Researcher: A tryptophan juts from a helix at the binding site of our target, phospholipase A2 from Aspergillus. The target sequence is: MAPRQQHNPAARSATCGVSRPTQQQKETCTDYLLFDATLQEFLTYKRDVQGRPPWLDWTDDGCSASMDYPLGFNFHDSCLRHDFGYRNYKEQGRFDHAPSKKAIDARFKQDLVDMCRGVTTPWHRINSHWSCVNCAHLYYRAVRWFGKFGRHVPRVPPFSKKR

The starting design is a minibinder of 88 residues: MKTVTYDEARDAIYRLADDPGSDAQANIDRIVEFMRQNPEAIEEIRRLDLSARMERARRGSSDLTEEQQDAYLRDMDELADRLEEIAQ

Predicted complex (target, then binder):
């Protein structure tokens, strides 16, 4: 988890199977899925509509249709977990606590950077690994500054000004 | 330093993207000082910064050394942190 002093992930994962969770158990399961689980593990839960904890909010709107695949990079799945974090923290009354939003946004950045590790395109190409990481920082910046509205993406000029 | 103009803050943003690492602290300080003097401009500065970063993303990294690539990401995070402090 983000705090160094956590804890047993298996015990936290077990809260996701409780049929009548306390508020604390809902929060623990949420934090497991955000901060301990891999992105693939999170997506496996989300896809298992019958088996996932129904007492969490699984709704999403992705990044947006036009911004889910910048330069061809797959950022869509990372946006699904980011939506989950925002929505469940808001439902739990934890979102407005200062470190909460920052922690969720930092996990999002890490998810994007982790996706970039699979990019092997040569360094001089527009879709290189560095460009992927740069886009990840860009999306992180956007959610840090505009995440309250979630879907606002700054306009990008068609071309740089000439010298 | 005296008043920082919008054009000076904009140019500093472009320098951070075009020549990463070079005079980075001075450029960041210039942007931050403009924002302290003009807090109502925070939204415009944020959009300008993201626009410059999108432009860098489209150019890629072929003109940058490895050191410049690392500096770019580090300096952009530092600028963002400083701007968040002002907005608080």
């Amino acid at each position: 988890m983000a705090p160094r002093q956590q804890h047993n992930p298996a015990a936290r994962s077990a809260t996701c199977g409780v049929s009548r969770p306390t508020q604390q158990q809902k929060e623990t399961c949420t934090d497991y899925l955000l901060f301990d689980a891999t992105l693939q593990e999170f997506l496996t839960y989300k896809r298992d509509v019958q088996g996932r904890p129904p007492w969490l909010d699984w709704t999403d709107d992705g990044c947006s249709a036009s911004m889910d695949y910048p330069l061809g990079f797959n950022f869509h799945d990372s946006c699904l977990r980011h939506d989950f974090g925002y929505r469940n923290y808001k439902e739990q009354g934890r979102f407005d606590h200062a470190p909460s939003k920052k922690a969720i946004d930092a996990r999002f950045k890490q998810d994007l950077v982790d996706m970039c590790r699979g990019v092997t395109t040569p360094w001089h190409r527009i879709n290189s690994h560095w460009s992927c990481v740069n886009c990840a920082h860009l999306y992180y910046r956007a959610v840090r500054w505009f995440g309250k509205f979630g879907r606002h993406v700054p306009r990008v000029p068609p071309f740089s000004k000439k010298r | 330093m005296k008043t920082v103009t919008y054009d000076e803050a904009r140019d500093a943003i472009y320098r951070l993207a075009d020549d990463p690492g070079s005079d980075a602290q001075a450029n960041i300080d210039r942007i931050v000082e403009f924002m302290r003097q003009n807090p109502e401009a925070i939204e415009e500065i944020r959009r300008l910064d993201l626009s410059a970063r999108m432009e860098r993303a489209r150019r890629g990294s072929s003109d940058l050394t490895e050191e410049q690539q690392d500096a770019y990401l580090r300096d952009m995070d530092e600028l963002a942190d400083r701007l968040e402090e002002i907005a608080q």

How do they meet?

Modeller: That tryptophan is the target's Trp130, and the binder surrounds it with helices 3 and 4 and the loop between them. The same two helices run along the target's Leu138, Arg141, Trp145 and Phe146. Every structure and outcome here is computed, and none comes from a binding measurement. Each variant is compared with the incumbent, the best design so far.

Researcher: What does Tyr72Trp do in binder helix 4?

Modeller: Predicted affinity decreases. Tyr72 rests against the target's Trp130, and the larger ring keeps that contact while reaching Asn134. However, the binder shifts: its Arg56 leaves Trp130, and its Asp77 loses a salt bridge to the target's Lys109 and a hydrogen bond to His137. The extra bulk seems to fit only at the expense of other interactions.

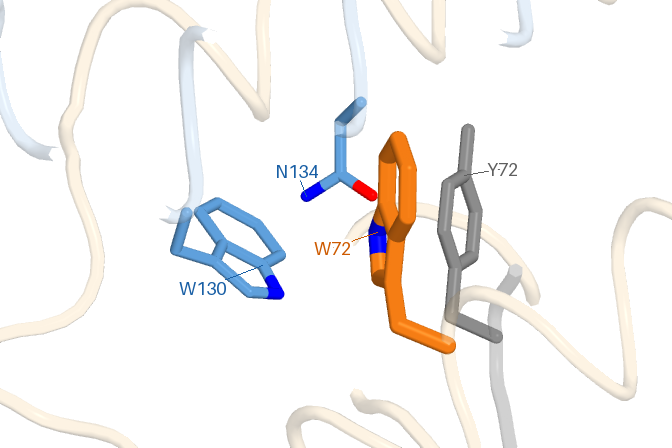
Tyr72Trp is shown beside target Trp130 and Asn134, with the old side chain gray, the new one orange and target residues blue. In every panel, a dashed line is a polar contact in that particular model; a bond that most other predictions lack is treated as absent in the text.

Researcher: And Leu50Phe, in helix 3?

Modeller: Predicted affinity is about the same, so leucine stays. Leu50 nestles among the target's Leu138, Arg141, Trp145, Phe146 and Pro154. Phenylalanine keeps only Leu138 of these and adds Val153. Elsewhere the binder picks up contacts with the target's Phe159, so gains and losses may cancel.

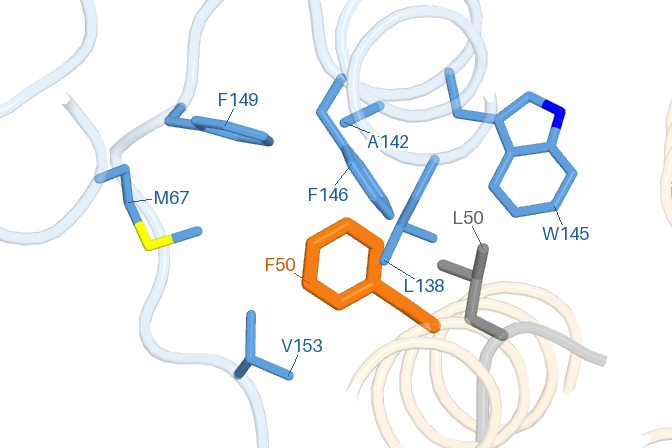
Leu50Phe is shown with target residues including Leu138, Trp145, Phe146 and Val153.

Researcher: What about Arg46Ile/Glu55His, both in helix 3?

Modeller: This is a comparable predicted binder, and neither mutation is kept. Isoleucine lies against the target's Trp145 and Phe146 as arginine does, suggesting that this contact needs no charge. His55 gives up the glutamate's hydrogen bond to target Ser160, while binder Arg47 gains one to the backbone of target His152.

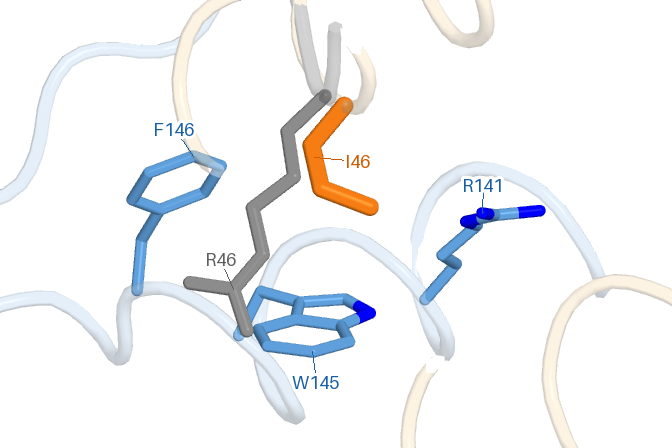
Arg46Ile is shown near target Arg141, Trp145 and Phe146.

Researcher: How does Glu43Pro/Ala80Met fare?

Modeller: It is a poorer predicted binder. In helix 3, Glu43 touches the target's Phe146, whereas proline finds no lasting partner. In helix 4, methionine meets the target's Arg141 just as alanine does. Proline may disturb its helix, or methionine may crowd the interface, but this pair cannot separate those explanations.

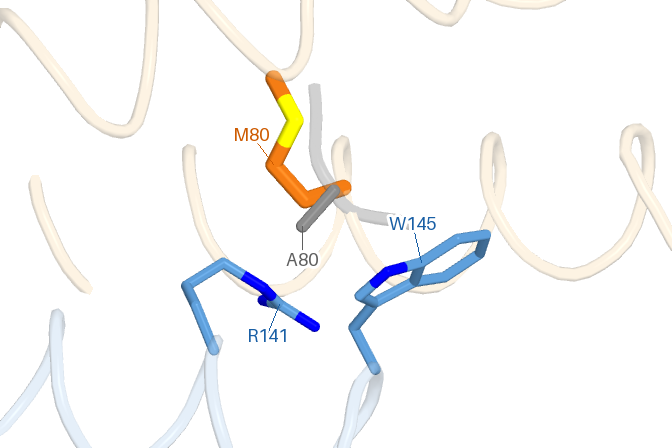
Ala80Met is shown beside target Arg141 and Trp145.

Researcher: What happens with Glu84Leu, near the end of helix 4?

Modeller: Predicted affinity decreases sharply. Glu84 forms a salt bridge with the target's Arg144, and with leucine there the binder cannot be placed reliably on the target. A hydrocarbon cannot replace that charge pairing, so I infer that the bridge helps anchor this end of the helix.

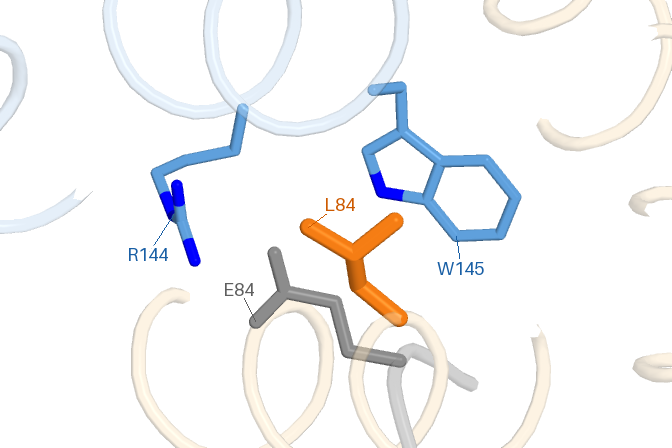
Glu84Leu is shown with target Arg144 and Trp145.

Researcher: And Arg46Val/Ser61Ala?

Modeller: Predicted affinity hardly moves, and the starting design remains the incumbent. The short valine keeps the target's Trp145 but loses Phe146. In the binder's loop, Ala61 cannot make the serine's hydrogen bond to the backbone of target Trp123, though it still touches Trp130 and adds Asn127. The interface appears to tolerate this exchange.

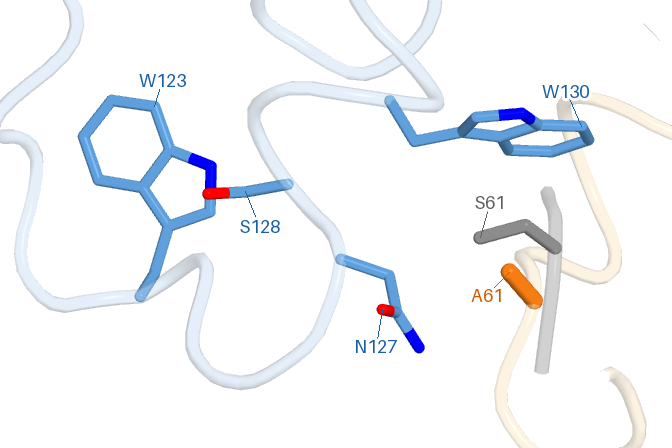
Ser61Ala is shown among target Trp123, Asn127, Ser128 and Trp130.

Researcher: What does Arg53Met/Arg58Glu do in helix 3?

Modeller: Predicted affinity increases, and this variant becomes the incumbent. Arg53 holds a positive charge close to the target's Arg141. Methionine removes that charge and settles against His137, Leu138 and Arg141. Arg58 only grazes the target, while Glu58 contacts its Leu71. The binder's Asp18 and Glu55 also gain salt bridges to target Arg163, although binder Arg59 now sits near that like charge. Less repulsion and closer packing plausibly help, but neither mutation can be credited alone.

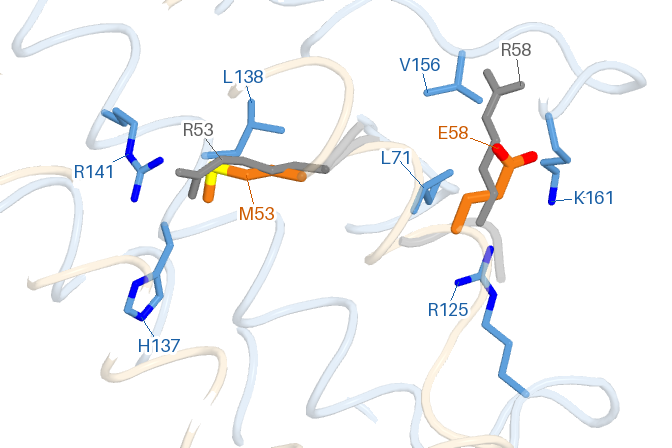
Arg53Met/Arg58Glu is shown with target residues including Leu71, His137, Leu138 and Arg141.

Researcher: How about Gly60His/Leu73Ser?

Modeller: The result is a far poorer predicted binder, with no dependable bound arrangement. In the incumbent, Leu73 of helix 4 covers the target's Trp130, Val133, Asn134 and His137, while Gly60 in the loop only brushes Trp130 and Ser131. A small polar serine would cover that surface poorly, and histidine could hinder a turn that glycine allows. Either or both may be responsible.

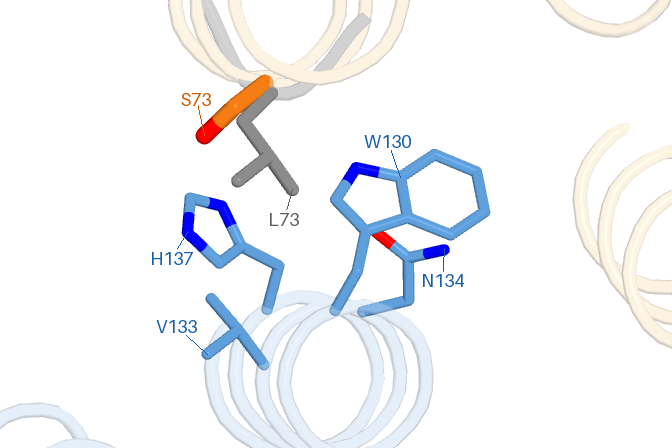
Leu73Ser is overlaid on the earlier design's pose, beside target Trp130, Val133, Asn134 and His137.

Researcher: And Ala80Gly, in helix 4?

Modeller: This is a better predicted binder, so Gly80 is carried forward with Met53 and Glu58. Alanine and glycine both make only glancing contact with the target's Arg141, so the contacts do not explain the gain.

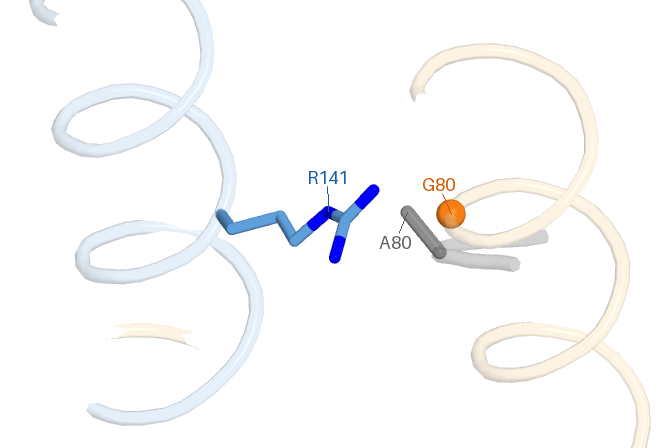
Ala80Gly is shown next to target Arg141.

Researcher: What comes of Gln69Ser/Tyr72Phe, in the same helix?

Modeller: Predicted affinity decreases. Serine preserves the glutamine's packing and backbone hydrogen bond with the target's Trp130. Phenylalanine also stays on Trp130, but lacks the contact with Asn134 that Tyr72 makes in this incumbent, and binder Ala57 meets Asn134 instead. The tyrosine's hydroxyl may matter, though the shorter side chain at 69 could contribute.

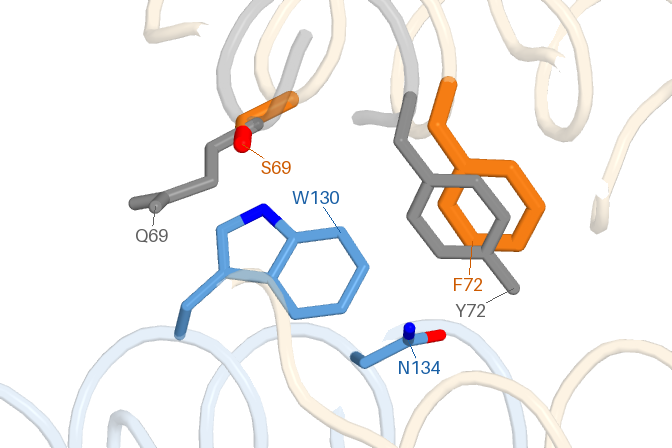
Gln69Ser/Tyr72Phe is shown against target Trp130 and Asn134.

Researcher: What about Glu44Arg/Tyr72Val?

Modeller: That makes a poorer predicted binder. Position 44, in helix 3, has no persistent target contact with either side chain. Val72 loses the tyrosine's hold on the target's Trp130 and Asn134, and the binder's Tyr14, Asp18 and Glu55 all let go of target Arg163. Losing the ring is a likely cause, but the charge reversal may also be unwelcome near a positive site.

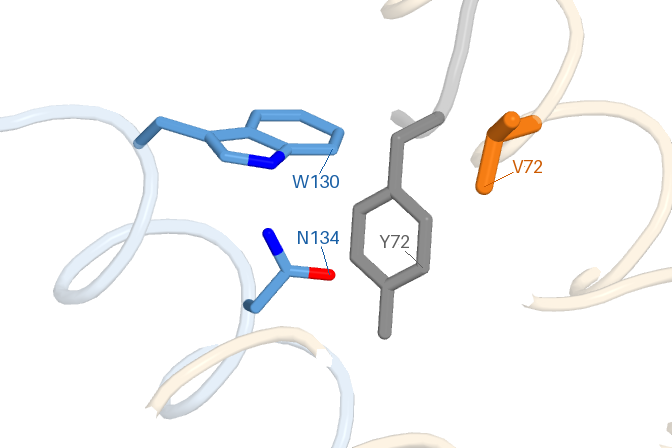
Tyr72Val is shown with target Trp130 and Asn134.

Researcher: How does Leu73Met compare?

Modeller: Predicted affinity is essentially unchanged, and Leu73 stays. Methionine covers the same target residues, Trp130, Val133, Asn134 and His137, so a hydrophobic side chain of similar size seems to serve equally well.

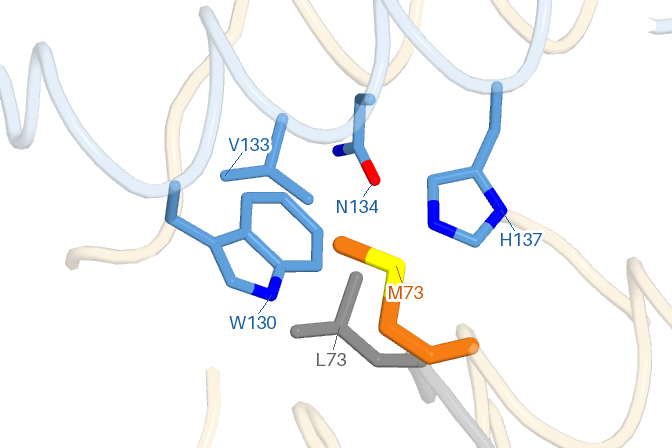
Leu73Met is shown among target Trp130, Val133, Asn134 and His137.

Researcher: And Met76Glu/Leu79Glu, in helix 4?

Modeller: Predicted affinity decreases greatly, and the variant has no trustworthy placement on the target. Met76 makes a backbone hydrogen bond with the target's Arg141, which Leu79 scarcely reaches. Glutamates might look attractive near an arginine, but these replace hydrophobic residues that may support the binder's own fold. They could also repel each other and the binder's Asp77. The contacts cannot settle the cause.

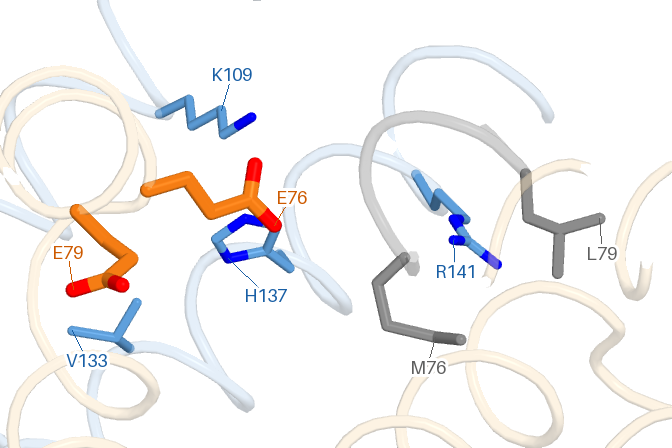
Met76Glu/Leu79Glu is overlaid on the earlier design's pose, near target Lys109, Val133, His137 and Arg141.

Researcher: What does Arg46Gln do?

Modeller: Predicted affinity stays about level, so the incumbent stands. Arg46 now touches only Trp145 on the target, and glutamine reaches Phe146 as well. That added contact brings no evident benefit by itself.

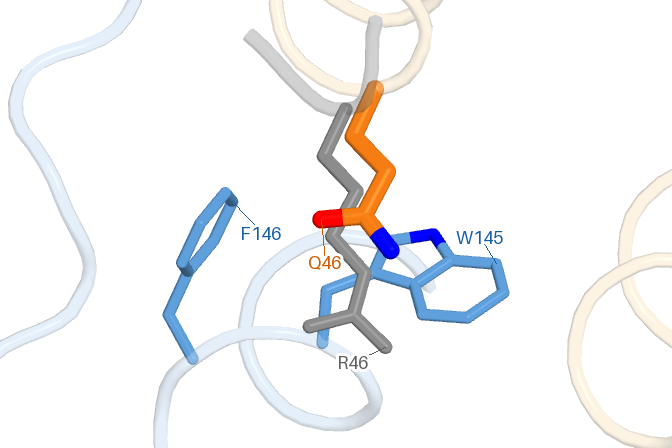
Arg46Gln is shown beside target Trp145 and Phe146.

Researcher: How does Glu43His/Tyr72Leu fare?

Modeller: It is a much poorer predicted binder. Either residue at 43 only skims the target's Phe146. Leu72 keeps target Trp130 but loses Asn134. Nearby, binder Gln69 loses its backbone hydrogen bond with Trp130, binder Leu73 comes off that ring, and binder Met53 leaves target Arg141. Tyrosine may organize this whole cluster, although the histidine's share is unknown.

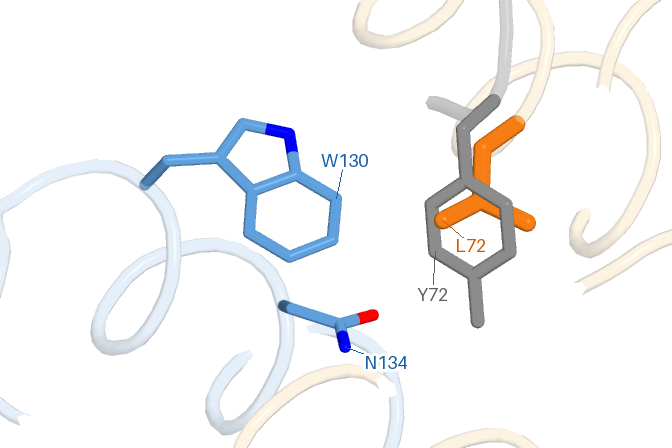
Tyr72Leu is shown near target Trp130 and Asn134.

Researcher: And Arg46Gln/Asp49Ile, in helix 3?

Modeller: Predicted affinity increases, and both mutations are kept. Gln46 again contacts the target's Trp145 and Phe146. Ile49 trades the aspartate's salt bridge with target Arg141 for hydrophobic contact with Trp145. Arg141 changes partners, leaving the binder's Met53 and Met76 and forming a salt bridge and a backbone hydrogen bond with its Asp77. Since Arg46Gln alone makes little difference, the gain points to Asp49Ile, at least alongside Gln46. Isoleucine probably helps by covering the tryptophan while another acid satisfies the arginine.

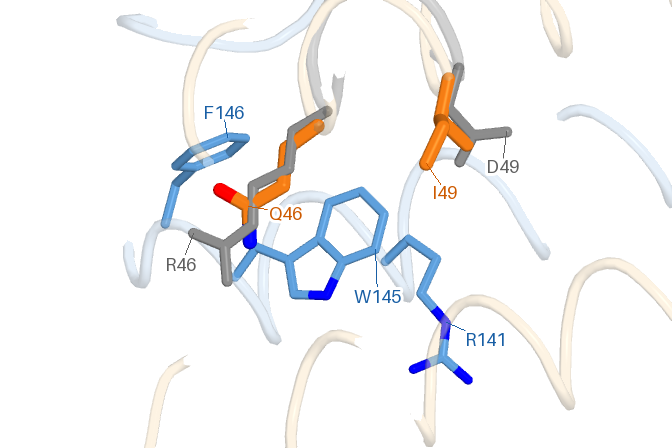
Arg46Gln/Asp49Ile is shown with target Arg141, Trp145 and Phe146.

Researcher: Which design is best overall?

Modeller: The one carrying Arg46Gln/Asp49Ile/Arg53Met/Arg58Glu/Ala80Gly. It is a far better predicted binder than the start, and its interface is modelled with confidence. Its sequence is: MKTVTYDEARDAIYRLADDPGSDAQANIDRIVEFMRQNPEAIEEIQRLILSAMMERAERGSSDLTEEQQDAYLRDMDELGDRLEEIAQ

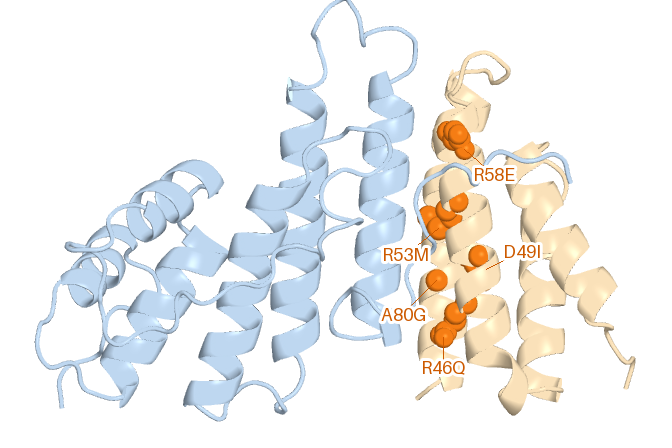
The final complex is shown with the target pale blue, the binder pale orange and side chains that differ from the start as orange spheres.

Researcher: So what does this target want from a binder?

Modeller: The predictions favor hydrophobic cover for the target's helical face, with acids placed at its positive charges. Around target Trp130 and Asn134, they favor tyrosine at binder position 72 and leucine or methionine at 73. Every variant replacing Tyr72 is a poorer predicted binder, though only tryptophan is tried alone. Along target Leu138, Trp145 and Phe146, they favor nonpolar side chains such as the binder's Ile49, Leu50 and Met53, while position 46 accepts several kinds.

Among the charges, binder Glu84 pairs with target Arg144 and joins binder Asp77 and Asp81 around target Arg141. Asp77 also reaches target Lys109, and binder Asp18 and Glu55 meet target Arg163. At binder position 80, beside Arg141, glycine is preferred to alanine.

The predictions argue against removing the acid at 84 or enlarging the ring at 72. More tentatively, because those mutations come in pairs, they discourage a positive charge at 53, a small polar residue at 73, and acids in place of the hydrophobic residues at 76 and 79.